Sequence edits to an antibody Fv against a pyridoxamine 5'-phosphate oxidase family protein

Target, a bacterial pyridoxamine 5'-phosphate oxidase family protein (residues unprefixed): MLSDAQYPAANLNPHECWKLLGGTTQGRLAVSVHNKPDIFPVEFHAQNGKILVRTPQGEMLVELTINPSVAFEANGRSETSAWTVVVQGTARELQNWSEIDTAEQKAQRPWTPTAKGSFVEIVPTGITGRRRPIYAQEDAQE

Starting Fv (heavy and light residues prefixed H: and L:, numbered sequentially along each chain): VH: EVQLVQSGAEVKKPGESLRISCKGSGYNFAKYLISWVRQMPGKGLEWMGRIYPKYSYTNYSPSFQGHVTLSADKSISTAYLQWSSLKASDTAIYYCARSSDDYINAFGSWGQGTLVTVSS VL: DIQMTQSPSSLSASVGDRVTITCRASQSSYYYLNWYQQKPGKAPKLLIYAANKLQSGVPSRFSGRLSGTDFTLTISSLQPEDFATYYCQQRLSGIFTFGQGTKVEIK

Computed backbone of the complex, before any changes:
């Protein structure tokens, strides 16, 4: 019988986590104010052990400026596996124009052209990741 | 359209309490920061503090911490600025302002102002 | 403490003139500034946000610029309705600060 215990999930080391994050641009940012959590989808770039998010003006930016303790999540699939990476960290809005200019010019992949608003940098305090195999259903006959 | 409508002018004596209001319409009131800005006669603009109505989170200028209280009632889309004991130096026009849709650190919509006169 | 110096404090100009107002902060951690117009007896009105972005509904004769460490507001051809007081504003360390204002008067 195949169960979750028979699809081994492996813990990813930090290097593997950052490599996976470097290959994707879509994630989720969890914030909280007065013990009330909210989750927001975000476009992000992971580089140099940090996560950079471009956010529109709205609830997410308001809430993270109130409480900078955040969790970030991204997931994905390859041909043979599915993975999830979670980063805990501290968010700050980039407020200096030289930092903002660098964030735009340093990006190896351009931000989506319709993305507008502020830049938020997440400085990690922890990173964890898991990977599990994806199995084909070739033996399902009949 | 976004509108902020403030309560009318007030004439008070030192030591009296006062609460003035700012009613927002044309947007989701709870989800936007509301700031209060003072303008003393013949003077410039001074930020007093702001409130996030969704969670009643307040942030005060050090110059106004302990002198005023900001509050909001989401059910009627109204923010409040309150003094427990007015001083003559509180004579000013008070504006409420909502954060800009395009830049959170800008004040994109403003109320018409409330004149508060405090005199013996 | 941060000091934001807005210059000039006042100026006299004629309709059609090009007017430039400068806002300079004394600390290297300065961020993008916003510009407001206030007419007598009226609330302030946002003109320029994030240094150089024009607020919706504001005439294109208004513009903002970064030049080195200075932020400038320019009115390319002054109109009768532009006689007002102009304020720069920024956020630093959780505090919002306005410049002292520049009064633009009819010559």
């Amino acid at each position: 019988m195949l169960s979750d215990a028979q699809y081994p999930a492996a813990n990813l080391n930090p290097h593997e986590c950052w490599k996976l994050l470097g290959g994707t641009t879509q994630g989720r940012l969890a914030v909280s104010v007065h013990n009330k959590p909210d989750i927001f989808p975000v476009e992000f770039h992971a580089q140099n052990g940090k996560i950079l998010v471009r956010t529109p003006q709205g609830e997410m930016l308001v809430e993270l400026t109130i409480n900078p303790s955040v969790a970030f999540e991204a997931n994905g699939r390859s041909e043979t596996s599915a993975w999830t990476v979670v980063v805990q960290g501290t968010a700050r809005e980039l407020q200096n124009w030289s930092e903002i200019d660098t964030a735009e010019q340093k990006a190896q992949r351009p931000w989506t052209p319709t993305a507008k608003g502020s830049f938020v940098e997440i400085v990690p305090t922890g990173i964890t990741g898991r990977r599990r195999p994806i199995y084909a259903q070739e033996d399902a006959q009949e | 359209e976004v509108q902020l409508v403030q309560s009318g002018a007030e004439v008070k004596k030192p030591g009296e309490s006062l609460r003035i209001s700012c009613k927002g319409s044309g947007y989701n009131f709870a989800k936007y920061l509301i700031s209060w800005v003072r303008q003393m006669p013949g003077k410039g603009l001074e930020w007093m503090g702001r409130i996030y109505p969704k969670y009643s989170y307040t942030n005060y200028s050090p110059s106004f911490q302990g002198h005023v209280t900001l509050s909001a009632d989401k059910s009627i889309s109204t923010a409040y600025l309150q003094w427990s004991s007015l001083k003559a130096s509180d004579t000013a026009i008070y504006y409420c302002a909502r954060s800009s849709d395009d830049y959170i650190n800008a004040f994109g919509s403003w109320g018409q102002g409330t004149l508060v006169t405090v005199s013996s | 403490d941060i000091q934001m110096t807005q210059s000039p404090s006042s100026l006299s100009a004629s309709v059609g003139d090009r007017v430039t107002i400068t806002c300079r902060a004394s600390q290297s951690s300065y961020y993008y500034l916003n510009w407001y117009q206030q007419k007598p007896g009226k609330a302030p009105k946002l003109l320029i946000y994030a240094a150089n972005k024009l607020q919706s509904g504001v005439p294109s004769r208004f513009s903002g610029r970064l030049s080195g460490t200075d932020f400038t507001l320019t009115i390319s051809s002054l109109q009768p309705e532009d006689f007002a007081t102009y304020y720069c504003q920024q956020r630093l360390s959780g505090i919002f600060t306005f410049g002292q204002g520049t009064k633009v008067e009819i010559k």

All structures and binding outcomes were computed predictions, and none was tested experimentally.

Round 1. H:N105S and L:Y31K were made in the starting design, the first reference. In CDR-H3, H:N105 had grazed E93, and in CDR-L1, L:Y31 had rested against Q95. The variant's predicted grip was tighter than before, and it became the reference. H:S105 had no stable contact, whereas L:K31 lay against W97 and I100, and L:Y32 gained a hydrogen bond to E93. Better seating of CDR-L1 may have helped, although neither edit was isolated.

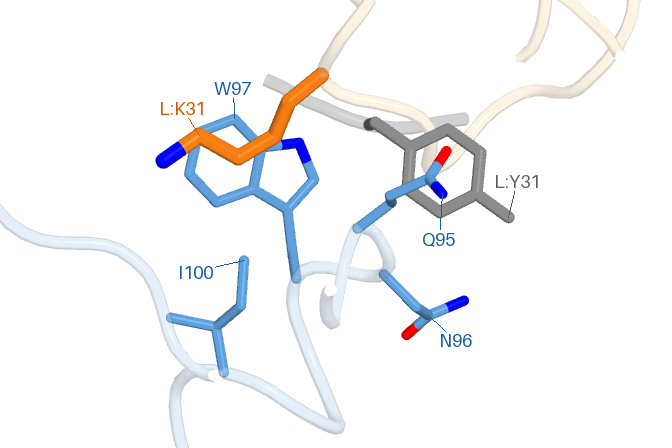
L:Y31K with Q95, N96, W97 and I100 (old side chain gray, new orange, target residues blue). These views use one predicted model apiece and draw its polar contacts as dashes; the discussion ignores those that don't recur across predictions.

Round 2. L:Y30F removed the hydroxyl from a CDR-L1 ring that had brushed Q95, and L:G94T replaced a CDR-L3 glycine without stable contacts. With these edits, the binder was expected to bind much more tightly, and it became the reference. The pose shifted: L:F30 met I100, L:T94 grazed T65, and H:D102 settled against P56. Phenylalanine plausibly suited the nonpolar helix residue I100, while threonine may have stiffened its loop.

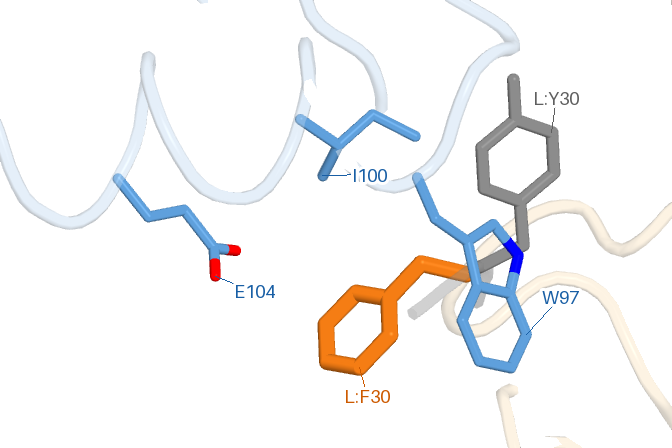
L:Y30F with W97, I100 and E104, the old binder overlaid on the new pose.

Round 3. The binder was altered by L:S29F and L:R91N. L:S29 had lightly touched Q95 and W97, and L:R91 in CDR-L3 had formed a salt bridge with E93. The modelled grip was loosened, and the reference was retained. L:F29 only skimmed Q95, and L:N91 had no lasting contact, probably because the short, neutral amide could not replace arginine opposite E93.

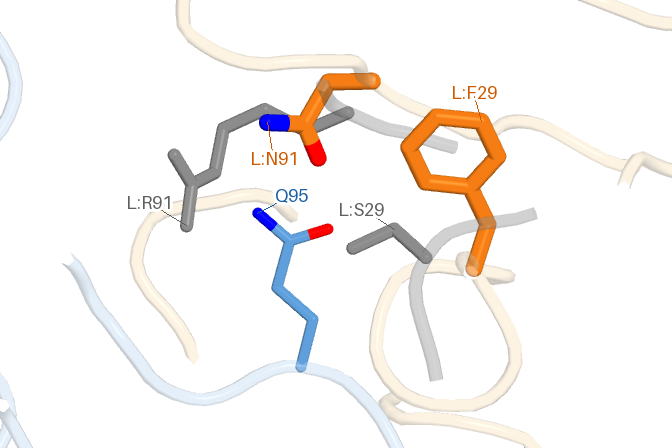
L:S29F and L:R91N with Q95.

Round 4. H:I104V shortened a CDR-H3 residue that had nestled against Q57, L61 and V62. Set against the reference, the variant's predicted binding was inferior. Valine kept those neighbours, but the pose moved and its backbone-to-backbone hydrogen bond with Q57 disappeared. Isoleucine's extra carbon may have held the loop in register against this nonpolar helix surface.

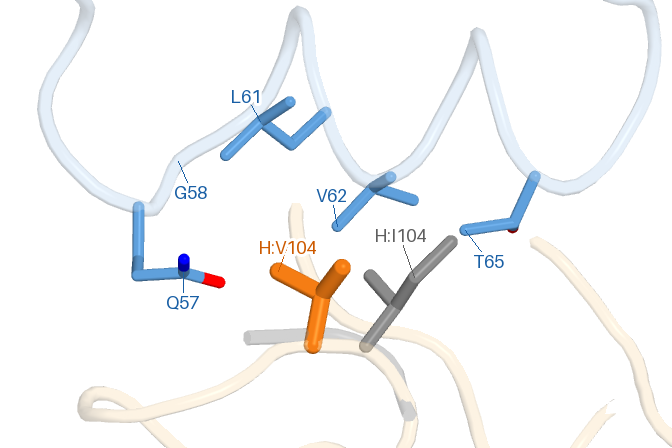
H:I104V with Q57, L61, V62 and T65.

Round 5. H:K31S was combined with the reversion L:F30Y. H:K31 in CDR-H1 had lain against E59, and L:F30 against I100. Once these edits were made, the computed interaction was undermined. H:S31 hydrogen-bonded to E59, but L:Y30 merely brushed Q95, and L:K31 lost a salt bridge with E104. The restored hydroxyl may have disfavored packing against I100.

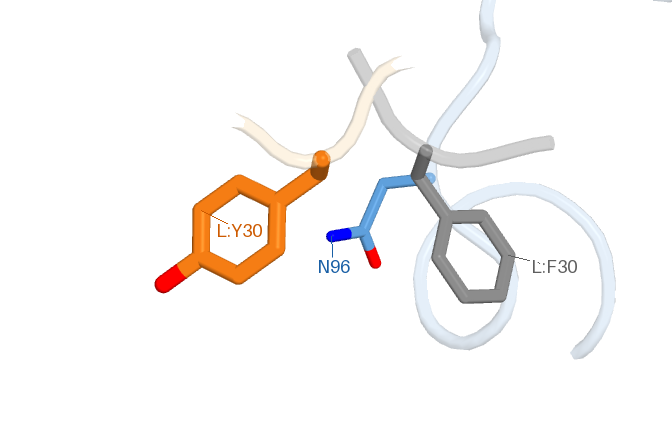
L:F30Y with N96.

Round 6. H:Y55T and L:F30W were introduced together. H:Y55 in CDR-H2 had contacted V33, K36 and E63, and L:F30 had contacted I100. The predicted grip was looser than before. H:T55 retained only V33, and L:W30 made glancing contacts with Q95 and W97. Threonine was probably too small to cover its patch, and tryptophan perhaps too bulky for the phenylalanine site.

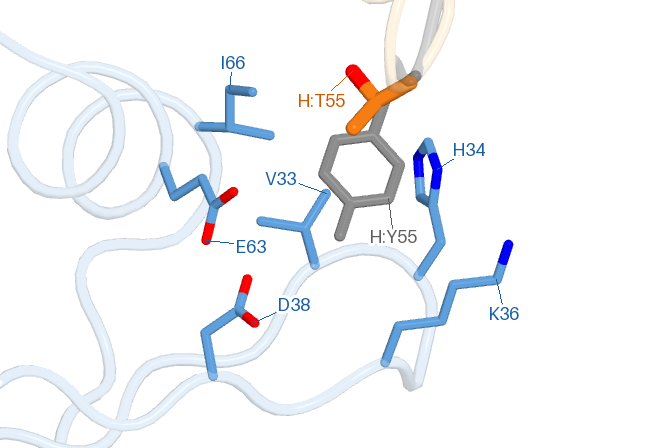
H:Y55T with V33, K36, E63 and I66.

Round 7. H:Y55R replaced the ring spanning V33, K36 and E63, while L:Y32F changed a CDR-L1 tyrosine hydrogen-bonded to S118. With this pair, the binder was expected to bind far less tightly. In a shifted pose, H:R55 formed salt bridges with D38, E59 and E63, and L:F32 rested on E93, but H:D102 and H:Y103 lost their backbone bonds to Q57. The new charge pairs apparently could not offset the lost hydrogen bonds and aromatic packing.

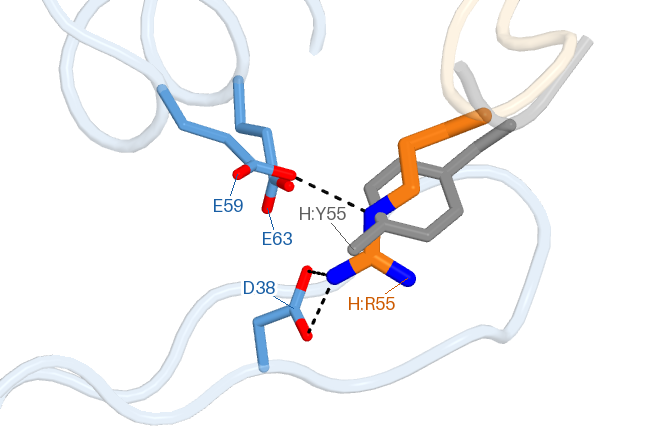
H:Y55R with D38, E59 and E63.

Round 8. The binder was altered by H:K31N, at the lysine beside E59, and H:Y55N, at the tyrosine covering V33, K36 and E63. Its predicted grip was greatly loosened. The variant could not be placed reliably on the target, so no contacts were available to explain the result.

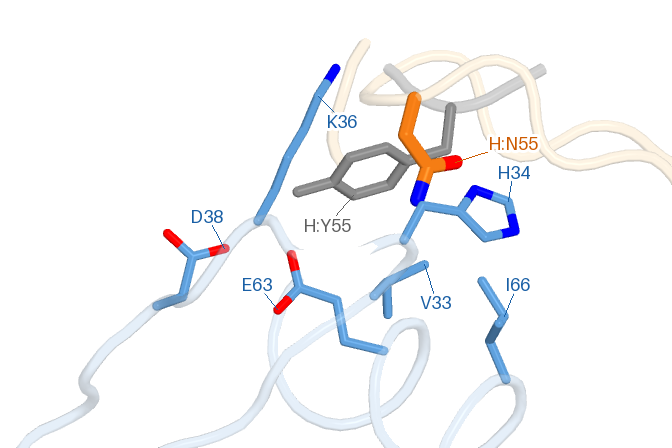
H:Y55N with V33, K36, D38 and E63.

Round 9. L:R91K exchanged the arginine paired with E93 for another cation. Compared with the reference, its computed binding was inferior. L:K91 made no persistent contact, and neighbouring L:L92 lost its packing against Q95. Charge alone thus seemed insufficient, and pairing with this strand glutamate likely required arginine's reach and forked guanidinium group.

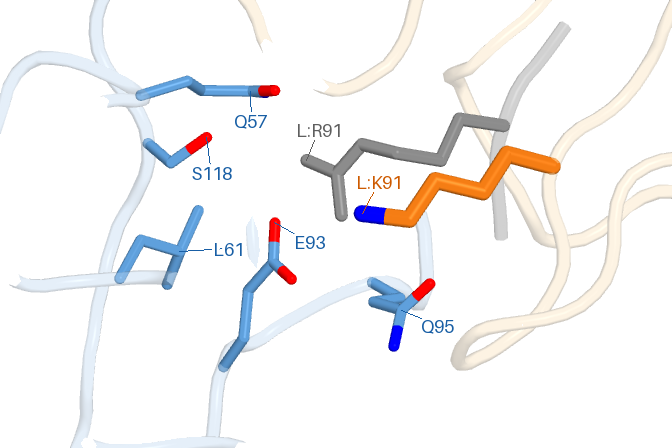
L:R91K with Q57, E93, Q95 and S118.

Round 10. H:S105N and L:F30Y restored two starting residues. In the reference, H:S105 had bonded to Q57 through both backbone and side chain, and L:F30 had leaned on I100. Once both were reverted, the modelled interaction was weakened. The binder moved, with H:N105 grazing E93 and L:Y30 lying against Q95. Serine's compact hydroxyl may have fitted Q57 better, although the light-chain edit could also account for the decline.

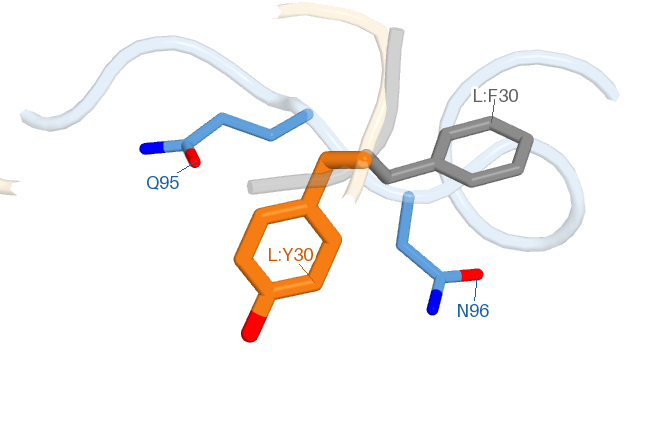
L:F30Y with Q95 and N96.

Round 11. H:Y103L and H:S105A changed two CDR-H3 residues hydrogen-bonded to Q57, against which the tyrosine had also packed. The predicted grip was much looser than before. H:L103 turned to G58 and E59, H:A105 kept only its backbone bond, and H:D102, H:L103 and H:I104 all lacked backbone pairing with Q57. The ring, the serine hydroxyl or both probably supported that arrangement.

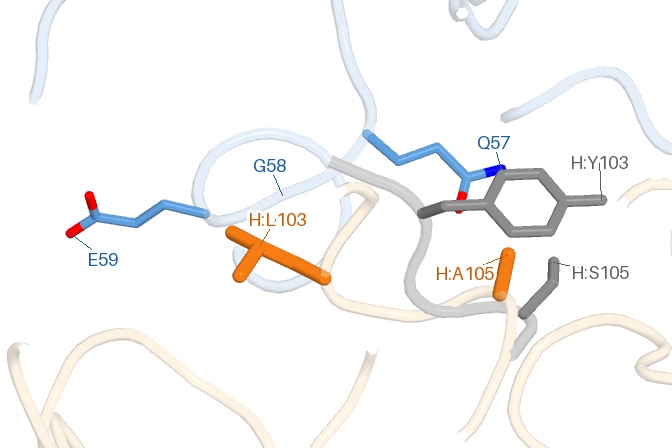
H:Y103L and H:S105A with Q57, G58 and E59.

Round 12. H:Y103R and L:F30R put arginines in place of rings contacting Q57 and I100, respectively. With them, the binder was expected to bind less tightly. The pose changed, with H:R103 against G58 and L:R30 hydrogen-bonded to Q95, while H:D102 lost its hold on P56 and Q57. Flexible, charged side chains appeared to be poor substitutes for this aromatic packing.

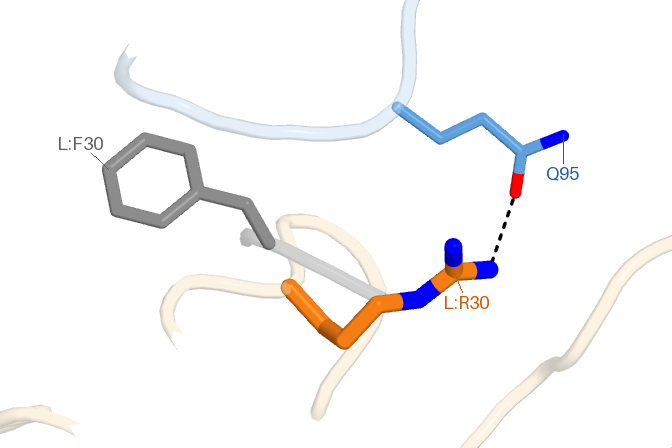
L:F30R with Q95.

Round 13. The light chain was altered by L:K31E and L:L92I. L:K31 had paired with E104, and L:L92 in CDR-L3 had rested against Q95. The computed grip was loosened considerably. In a displaced pose, L:E31 scarcely reached Q95, and L:I92 had no stable partner. Repulsion from E104 was a likely cause, with leucine's replacement by a β-branched residue possibly contributing.

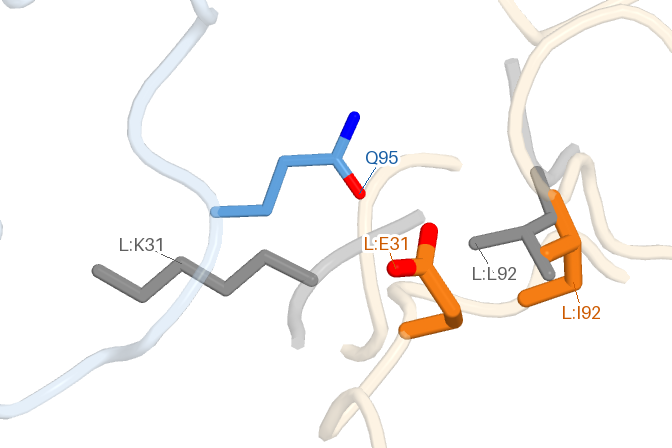
L:K31E and L:L92I with Q95.

Round 14. H:L33F enlarged a CDR-H1 residue touching V62, and H:D102E lengthened one that had contacted P56 and the Q57 backbone. Against the reference, predicted binding was inferior. H:F33 still met V62, but H:E102 only brushed K116, and H:K54 lost its salt bridge with D38. The added methylene in glutamate may have disturbed the close fit of CDR-H3.

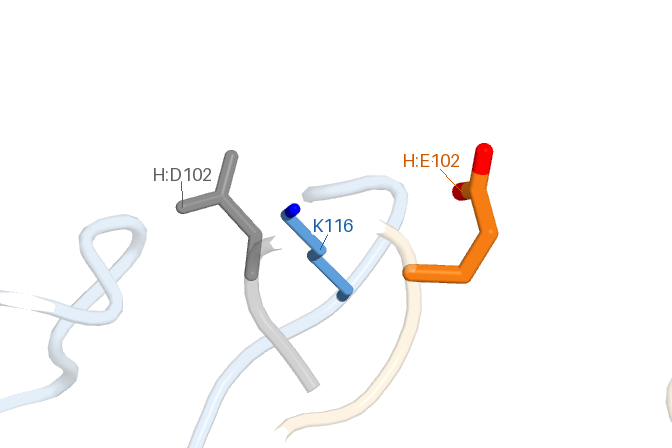
H:D102E with K116.

Round 15. H:L33Y alone replaced the leucine beside V62. Once it was made, the predicted interaction was strengthened, and the variant became the reference. H:Y33 stayed against V62, H:K31 gained a salt bridge with E59, and H:Y55 gained a hydrogen bond to E63 and contact with I66, although H:Y52 lost its bonds to both glutamates. The benefit may have come indirectly, through rearranged neighbours along this helix.

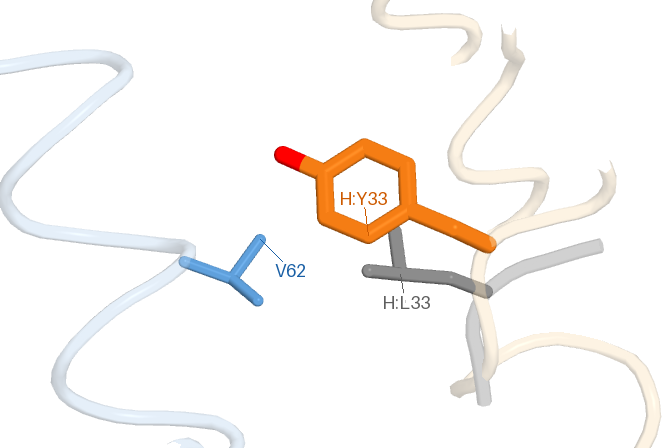
H:L33Y with V62.

Round 16. H:S105K placed a long cation where serine had hydrogen-bonded to Q57. The variant's modelled grip was far looser than before. H:K105 bonded to Q57 and S118 and formed a salt bridge with E93, yet H:D102 and H:Y103 lost their backbone pairing with Q57. Accommodating lysine probably pushed the loop out of register, at a cost exceeding the new interactions.

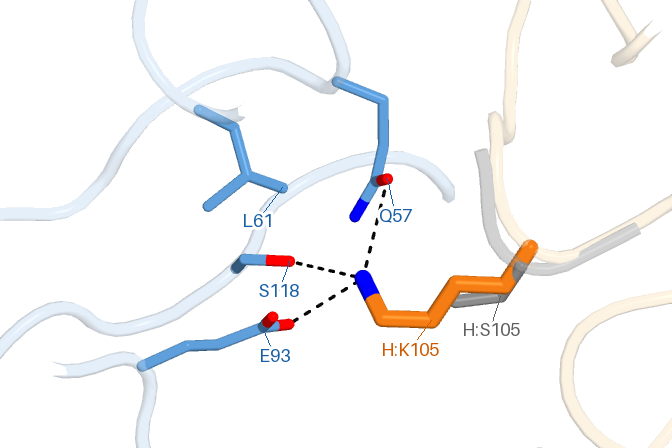
H:S105K with Q57, L61, E93 and S118.

The best design, from round 15, carried H:L33Y, H:N105S, L:Y30F, L:Y31K and L:G94T. Its interface was modelled with confidence, and it was predicted to bind far better than the starting Fv.

Final sequence: VH: EVQLVQSGAEVKKPGESLRISCKGSGYNFAKYYISWVRQMPGKGLEWMGRIYPKYSYTNYSPSFQGHVTLSADKSISTAYLQWSSLKASDTAIYYCARSSDDYISAFGSWGQGTLVTVSS VL: DIQMTQSPSSLSASVGDRVTITCRASQSSFKYLNWYQQKPGKAPKLLIYAANKLQSGVPSRFSGRLSGTDFTLTISSLQPEDFATYYCQQRLSTIFTFGQGTKVEIK

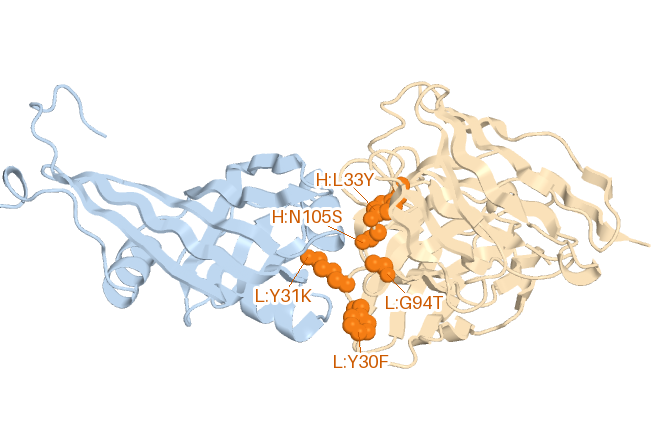
The final complex, with the target pale blue, the binder pale orange and side chains differing from the start as orange spheres.

Overall, the predictions favored a CDR-H3 backbone fitted closely to Q57, with short H:D102 beside P56, aromatic H:Y103, isoleucine at H:104 against L61, and small, hydroxyl-bearing H:S105. Along the helix from E59 to I66, they favored tyrosines at H:33 and H:55 for packing, with H:K31 and H:K54 opposite E59. In the light chain, they favored L:R91 for E93, L:Y32 for hydrogen bonds to E93 and S118, L:L92 against Q95, and L:F30 and L:K31 near Q95, W97 and I100. Several of these preferences rested on paired edits only.

The predictions disfavored lysine or asparagine at L:91, valine at H:104 and a long side chain at H:105. Variants with an acid at L:31, another residue in place of L:F30, or no ring at H:55 or H:103 also fared worse. Added salt bridges did not improve predicted binding when the backbone pairing with Q57 was lost.